# Nanobody variants against a Herbidospora alpha/beta fold hydrolase

The target is an alpha/beta fold hydrolase from Herbidospora, possibly one domain of it: MMITTSRDGTTLAYDRVGEGPPVIVVLGVFNERAAGLPLAEALADHFTVFVYDRRGRGGSGEVALPYRIADEVDDLKAMIEAAGGEAAVFGYSSGGLLALKALLDGARITRLALYEPPYQNENPSPADHAGHLTELVSQGRREEAVEYFQLKIIGMPPHMVEEAKNAPFWRRLEALAPSSVYDALLVTDRELPDQLAALRPPPTLVLDGAASPDRLRGMVGALGTAVAGAHVVALDGQTHTIDPEVTGPIVRAFFTG

The starting nanobody, numbered sequentially like the target: DVQLVESGGGLVQAGGSLRLSCAASGFTSSDPGEYWGRQAPGKGREWVSGIDVLYGDIAYAKSVKGRFTISRDNAKNTLYLQMNNLKPEDTALYYCARGDLIIYPPHYWGQGTQVTVSS

A model of the two together, with the target as the first chain:
């Protein structure tokens, strides 16, 4: 475990594997850096891969109040500096939306690969999800915060949420609940569609799991249209869970250029 | 296609043992969560036992702890449930599920294998 420091002094814990040009893996909601290691290992023969804990998770420092996407953008910029000043970025799910926000703010991203980013391209729900999660977390109501995210933001069926409460990872989700507010801000960002329309992005790959739910596939496709010149690849039999044996070679080829 | 196929169910007397298998195809070894659930006639689904592959956590429902053992054979991409000291109340359709229980279900679900425990 290695450490760097964000602009606001927040500690960022990360792992570095492999040797070669730098790649940073940006993970989604409820992920800690271990979730990115299988893909990082698949890329390690060709790249130096950095996988970090986003703030409020694992070995990294706490969330900052008030919640701002800009703070997580600064975190990714600090990771790019630790990687040598520029890097390719692999963004998983909402981590892909974070990577796009960082790019819009001038982050030095040389190539961008996005795995099933949940892009909202029309008027999002009027509900203030981030505000409600903030309220629950501030009151120590972490179980309710996780349930809210799963039911109202992800749209999980209620019986699956009840099953998740019994799963071995549930306590870890509660520990990560404060950080989930950043993901709620990312997926409900009303400014992103207009910002993307003006963006001149680096080479961009969008990976679309052909076996994922239709709603998610629709959001991934919409992002592929919104990012100028993006190359959308549908992965037969793939879902929101990354298969590094399928995804690794594709991302490696794309990052090699 | 992604598939989960359960096997090993059957009729057994109380106190007996069964070993359930769940063979997976079209999946990766990097799937973060795998578990067994069950559904008795006229009842809702009940979570039985699960493995978090990334963090190595194993958990059991209170009703089965000490009697059931979950395990995985990575080479065969197969999840197991060893069920010992079976009781009539363990009678149910047992199904396996795999996937990220945290973000964007659906889970991949098997069709299930029937376990019937006679007194």
């Amino acid at each position: 475990m290695m450490i760097t420091t964000s602009r606001d002094g927040t500690t960022l814990a990360y792992d570095r594997v492999g040797e070669g040009p730098p790649v940073i893996v940006v993970l989604g909601v409820f992920n800690e850096r271990a979730a990115g290691l299988p893909l990082a290992e698949a890329l390690a023969d060709h790249f130096t891969v950095f996988v970090y804990d986003r703030r409020g998770r694992g070995g990294s420092g706490e969330v900052a109040l008030p919640y701002r996407i800009a703070d997580e953008v600064d975190d990714l910029k600090a990771m790019i500096e630790a990687a040598g000043g520029e890097a390719a970025v692999f963004g998983y799910s909402s981590g892909g939306l974070l990577a796009l926000k960082a790019l819009l703010d001038g982050a030095r991203i040389t190539r961008l690969a996005l795995y099933e980013p949940p892009y909202q391209n029309e008027n999002p729900s009027p509900a203030d999800h981030a505000g409600h999660l903030t309220e629950l977390v501030s009151q120590g109501r972490r179980e309710e915060a996780v349930e809210y995210f799963q039911l109202k933001i992800i749209g999980m069926p209620p019986h699956m949420v009840e099953e998740a409460k019994n799963a071995p990872f549930w306590r870890r989700l509660e520990a990560l609940a404060p950080s989930s507010v950043y993901d709620a801000l990312l997926v409900t960002d009303r400014e992103l569609p207009d910002q993307l329309a003006a963006l001149r992005p680096p080479p961009t790959l969008v990976l679309d799991g052909a076996a994922s739910p239709d709603r998610l596939r629709g959001m991934v496709g919409a992002l592929g249209t919104a990012v100028a010149g993006a190359h959308v690849v549908a992965l037969d039999g793939q879902t929101h869970t990354i298969d590094p044996e399928v995804t690794g070679p594709i991302v490696r080829a794309f990052f090699t250029g | 296609d992604v598939q989960l196929v359960e096997s090993g169910g059957g009729l057994v007397q109380a106190g007996g043992s069964l070993r359930l298998s769940c063979a997976a195809s079209g999946f990766t070894s990097s799937d973060p969560g795998e578990y067994w659930g069950r559904q008795a006639p006229g009842k809702g689904r009940e979570w039985v036992s699960g493995i978090d592959v990334l963090y190595g956590d194993i958990a059991y429902a209170k009703s089965v702890k000490g009697r059931f053992t979950i395990s995985r054979d990575n080479a065969k991409n197969t999840l197991y449930l060893q069920m010992n000291n079976l009781k009539p109340e363990d009678t149910a359709l047992y199904y396996c599920a795999r996937g990220d229980l945290i973000i964007y279900p659906p889970h991949y679900w098997g069709q299930g294998t029937q376990v019937t425990v006679s007194s």

Every structure and binding effect here is predicted by computer rather than measured.

## The CDR3 contacts and neighboring loops

What happens when the nanobody takes G26→K, I102→W and H107→F together? In CDR1, G26 has no steady partner; in CDR3, I102 rests against target F30, F169 and L173, and H107 grazes target M160.

Predicted affinity decreases, and the starting design remains the incumbent. The candidate has no reliable placement on the target. Tryptophan may be too large for that hydrophobic patch, but any of the mutations could be responsible.

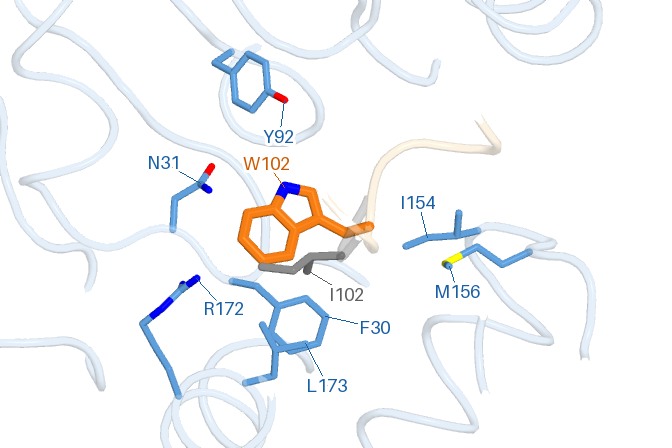
I102→W, with the old side chain gray, the new one orange, and target residues including F30, R172 and L173 blue. The close-ups each come from a single predicted structure, whose polar contacts are dashed; a bond that most other predictions lack is treated as absent in the text.

What if G26→K and I102→W come with Y55→D instead? Y55, in CDR2, lies against target A34 and R172.

The calculation disfavors this candidate too, leaving its position uncertain. Besides the possible crowding from tryptophan, aspartate removes a broad aromatic surface, though the effects cannot be separated.

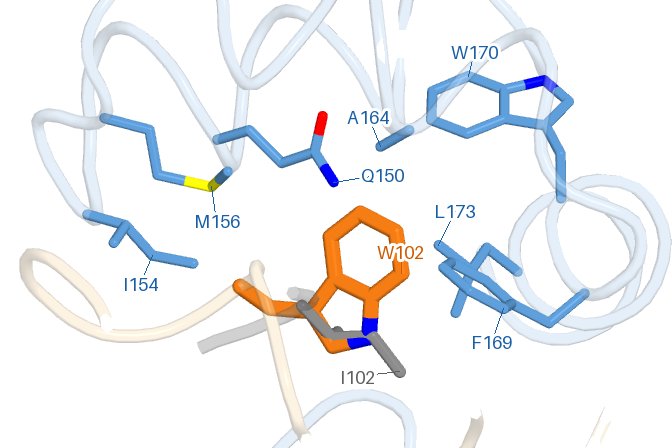
I102→W among target I154, F169, W170 and L173.

How do G50→D, Y55→R and P105→N fare? Besides Y55, they replace CDR2's G50, which brushes target P168, and CDR3's P105, which rests on target M160.

This candidate is inferior by the score, and its contacts cannot be assigned with confidence. Arginine might repel target R172, while the other mutations bring polar groups toward nonpolar surfaces.

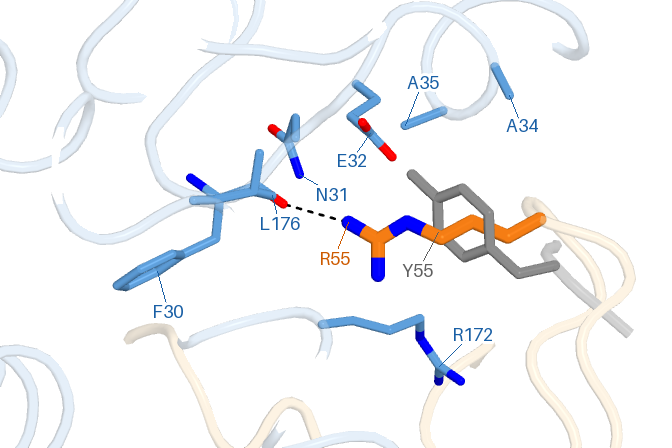
Y55→R near target E32, A34 and R172.

## The target loop from T239 to D243

What do T28→N and P106→H do? T28, in CDR1, leans on target D243, while P106, in CDR3, just reaches target M160.

Predicted affinity increases, and both mutations enter the incumbent. N28 keeps the D243 contact and hydrogen-bonds to the backbone of target T241 and I242. H106 skims target T239 and T241. Elsewhere, binder D100 gains a hydrogen bond to T241, and binder S30 loosens from target P38. Asparagine's amide plausibly suits the exposed backbone, although neither mutation is tested alone.

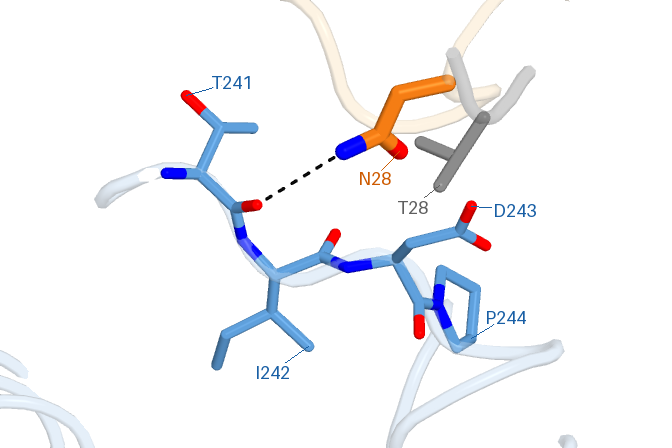
T28→N beside target T241, I242 and D243.

Does H106→N matter, given the histidine's light contact with target T239 and T241?

It is disfavored by the calculation, so histidine stays. N106 only grazes T239; binder D100 loses its bond to T241, while the backbone of binder L101 gains one to target Q150. These opposing shifts do not clearly explain the result.

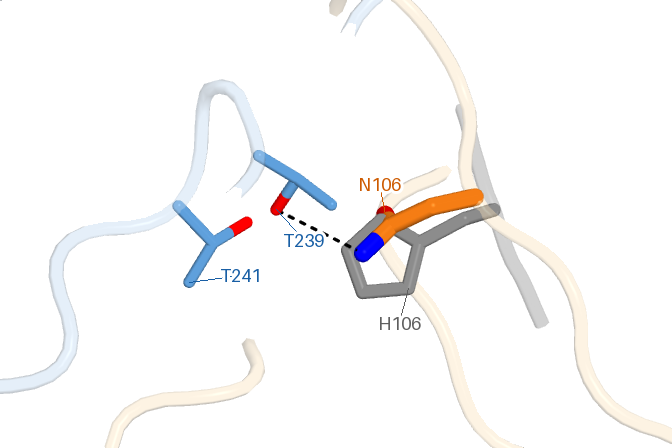
H106→N beside target T239 and T241.

And H106→S, which puts a smaller side chain by the same target residues?

The score is essentially level, and the incumbent stands. Serine settles against target T239, perhaps offsetting the bond from binder D100 to target T241, which is lost again.

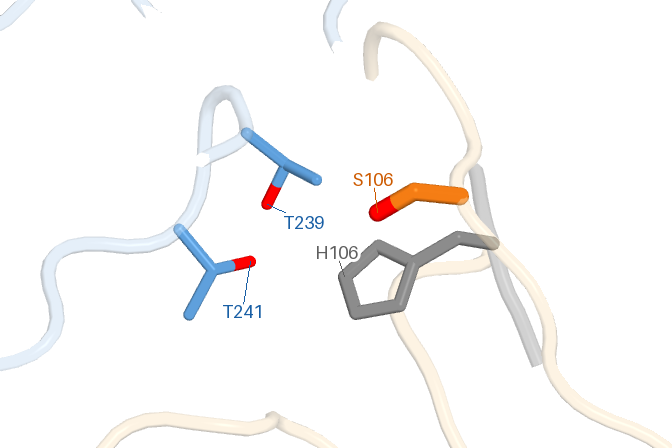
H106→S with target T239 and T241.

## CDR2 and the surface around target P168 and R172

What comes of G50→L, where the glycine lightly meets target P168?

Predicted affinity decreases, and no dependable arrangement of the complex emerges. The position may have little room for a side chain, which would also fit the earlier aspartate candidate.

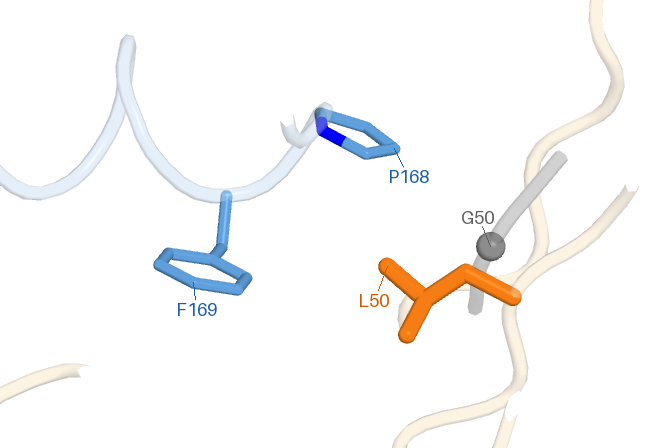
G50→L near target P168 and F169.

Suppose G50→L is paired with P105→D, replacing a proline that sits against target M156 and M160?

The pair is far inferior to the incumbent by the score, again without a trustworthy placement. Since the drop exceeds that for leucine alone, aspartate probably adds its own penalty, perhaps by putting a charge against the methionines.

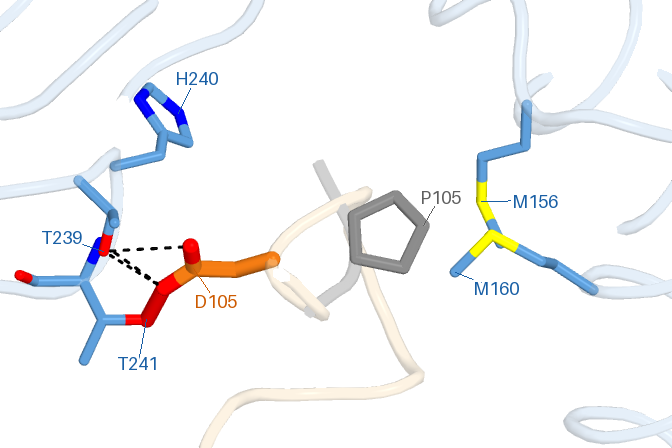
P105→D near target M156, M160 and H240.

How does Y55→L compare? In the incumbent, the tyrosine contacts target E32, A34 and R172 and hydrogen-bonds to the E32 backbone.

The calculation disfavors it and cannot place it reliably. Leucine is hydrophobic but lacks the flat ring and hydroxyl that seem to suit this partly polar surface.

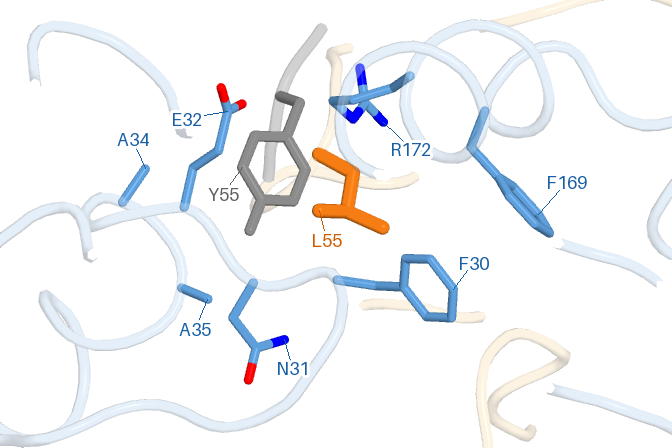
Y55→L with target E32, A34 and R172.

What about I58→T, at a CDR2 residue that only skims target P168?

Predicted affinity increases greatly, making this candidate the incumbent. T58 still hardly reaches P168, but binder Y55 gains a hydrogen bond to target E32, and binder L101 a backbone bond to target Q150. Packing is lost between binder D57 and P168, and between L101 and target F169. Threonine's own contacts do not explain the gain; it may act indirectly by adjusting how CDR2 sits.

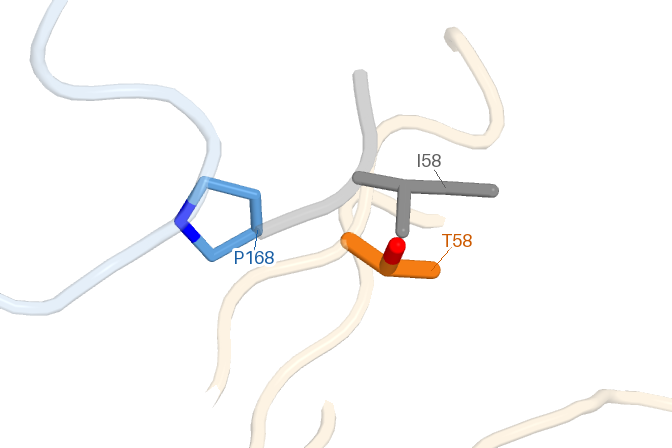
I58→T near target P168.

## Across the three binding loops

What follows from I103→V, H106→T and H107→L in CDR3? I103 lies against target V29, I154 and H240, H106 now rests on target T239, and H107 brushes target M160 and E163.

The candidate is superior by the score, and all three mutations carry forward. V103 meets target F30 and I154, T106 keeps T239, and L107 sits against M160, although binder L101 loses its bond to target Q150. Leucine beside methionine is a plausible hydrophobic match, but the credit belongs to the set.

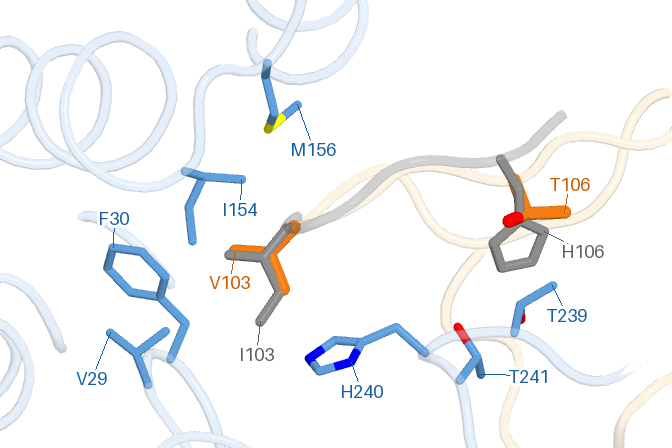
I103→V and H106→T with target V29, F30, I154 and T239.

How do S29→D, L54→F and Y55→V play out? CDR1's S29 grazes target P244. In CDR2, L54 and Y55 both contact target A34, and Y55 also engages target E32 and R172.

Predicted affinity decreases sharply. None of the new residues holds a steady contact. Binder N28 and D100 lose their hydrogen bonds to the target, though binder L101 regains its bond to target Q150. Losing the CDR2 contacts may shift the whole nanobody.

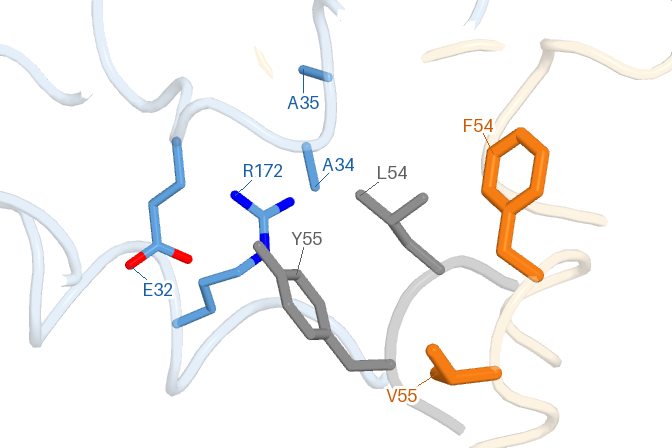
Y55→V and L54→F near target E32, A34 and R172.

What is the effect of S30→E in CDR1, where serine lightly touches target P38, T241, I242 and P244?

The calculation shows no real preference, so serine stays. Glutamate lies against both prolines, but the cost of partly shielding its charge from water may cancel that gain.

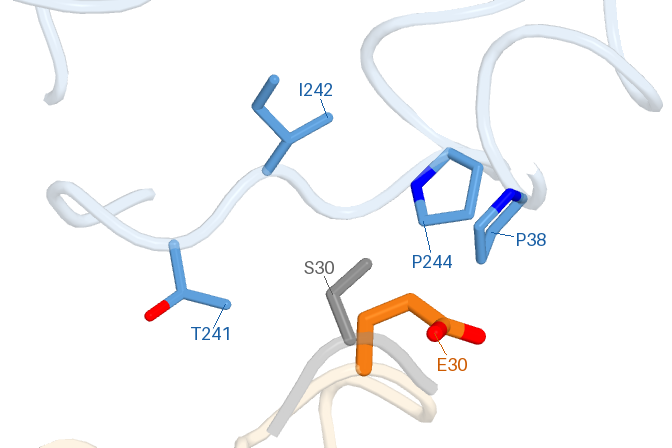
S30→E with target P38 and P244.

Where do D52→E, Y55→D and Y104→S lead? CDR2's D52 contacts target P168 and forms a salt bridge with target R172, which Y55 also touches. CDR3's Y104 nestles against target I154, L216 and H240.

This candidate is strongly disfavored by the calculation, and its binding geometry is unresolved. Removing two aromatic rings probably costs packing, and the longer glutamate might misalign the salt bridge.

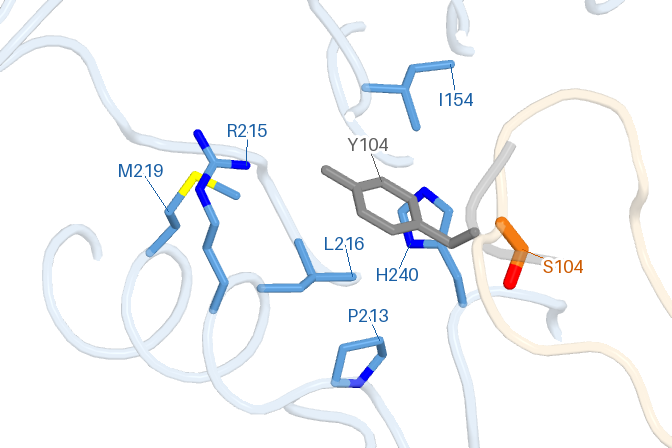
Y104→S among target I154, L216 and H240.

What of D100→E with Y104→F? In CDR3, D100 hydrogen-bonds to target T241, while Y104 occupies the patch around target L216.

Predicted affinity is about unchanged, and the incumbent is kept. E100 only grazes T241. F104 retains the tyrosine's partners and adds target P118 and M219, while binder L101 picks up target M160 and F169. Extra hydrophobic contact may balance the lost hydrogen bond.

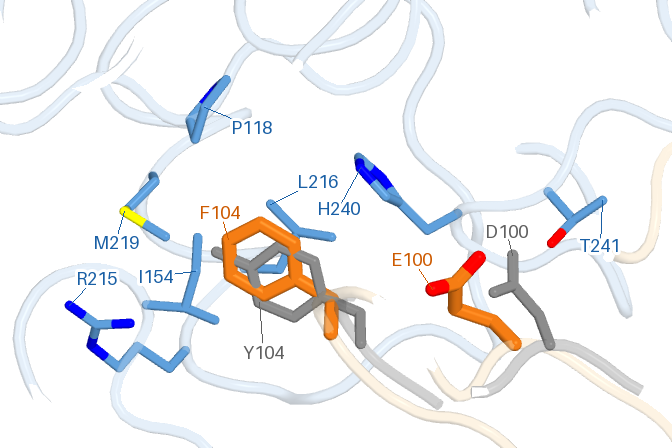
Y104→F and D100→E with target I154, L216, M219 and T241.

## The whole interface

The best design overall carries T28→N, I58→T, I103→V, H106→T and H107→L. It is far superior to the start by the score, with a confidently predicted interface.

Its sequence: DVQLVESGGGLVQAGGSLRLSCAASGFNSSDPGEYWGRQAPGKGREWVSGIDVLYGDTAYAKSVKGRFTISRDNAKNTLYLQMNNLKPEDTALYYCARGDLIVYPTLYWGQGTQVTVSS

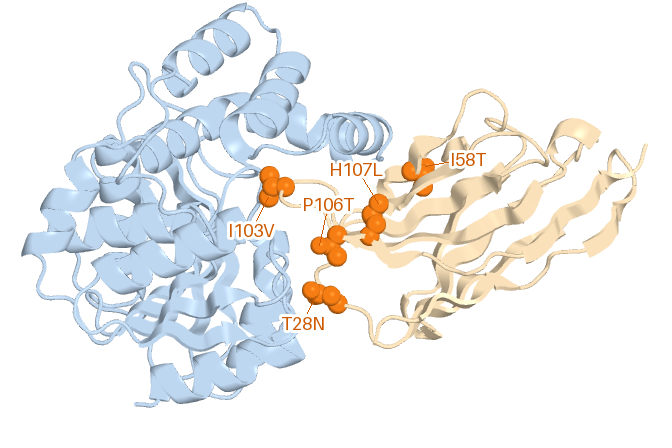
The final complex, with the target pale blue, the binder pale orange, and side chains that differ from the start as orange spheres.

The predictions favor a largely hydrophobic CDR3: I102 against target F30, F169 and L173, V103 by target F30 and I154, an aromatic ring at 104 by target L216, and P105 and L107 on target M160. Polar contacts flank it, with binder N28 and D100 hydrogen-bonding to the target loop around T241.

In CDR2, they favor D52 paired with target R172, tyrosine at 55 between target E32, A34 and R172, glycine at 50, and threonine over isoleucine at 58 despite its slight contact.

They argue against leucine at binder positions 50 or 55, asparagine at 106 and probably aspartate at 105. Tryptophan at 102 and serine at 104 also look unfavorable, though that evidence comes only from combined mutations.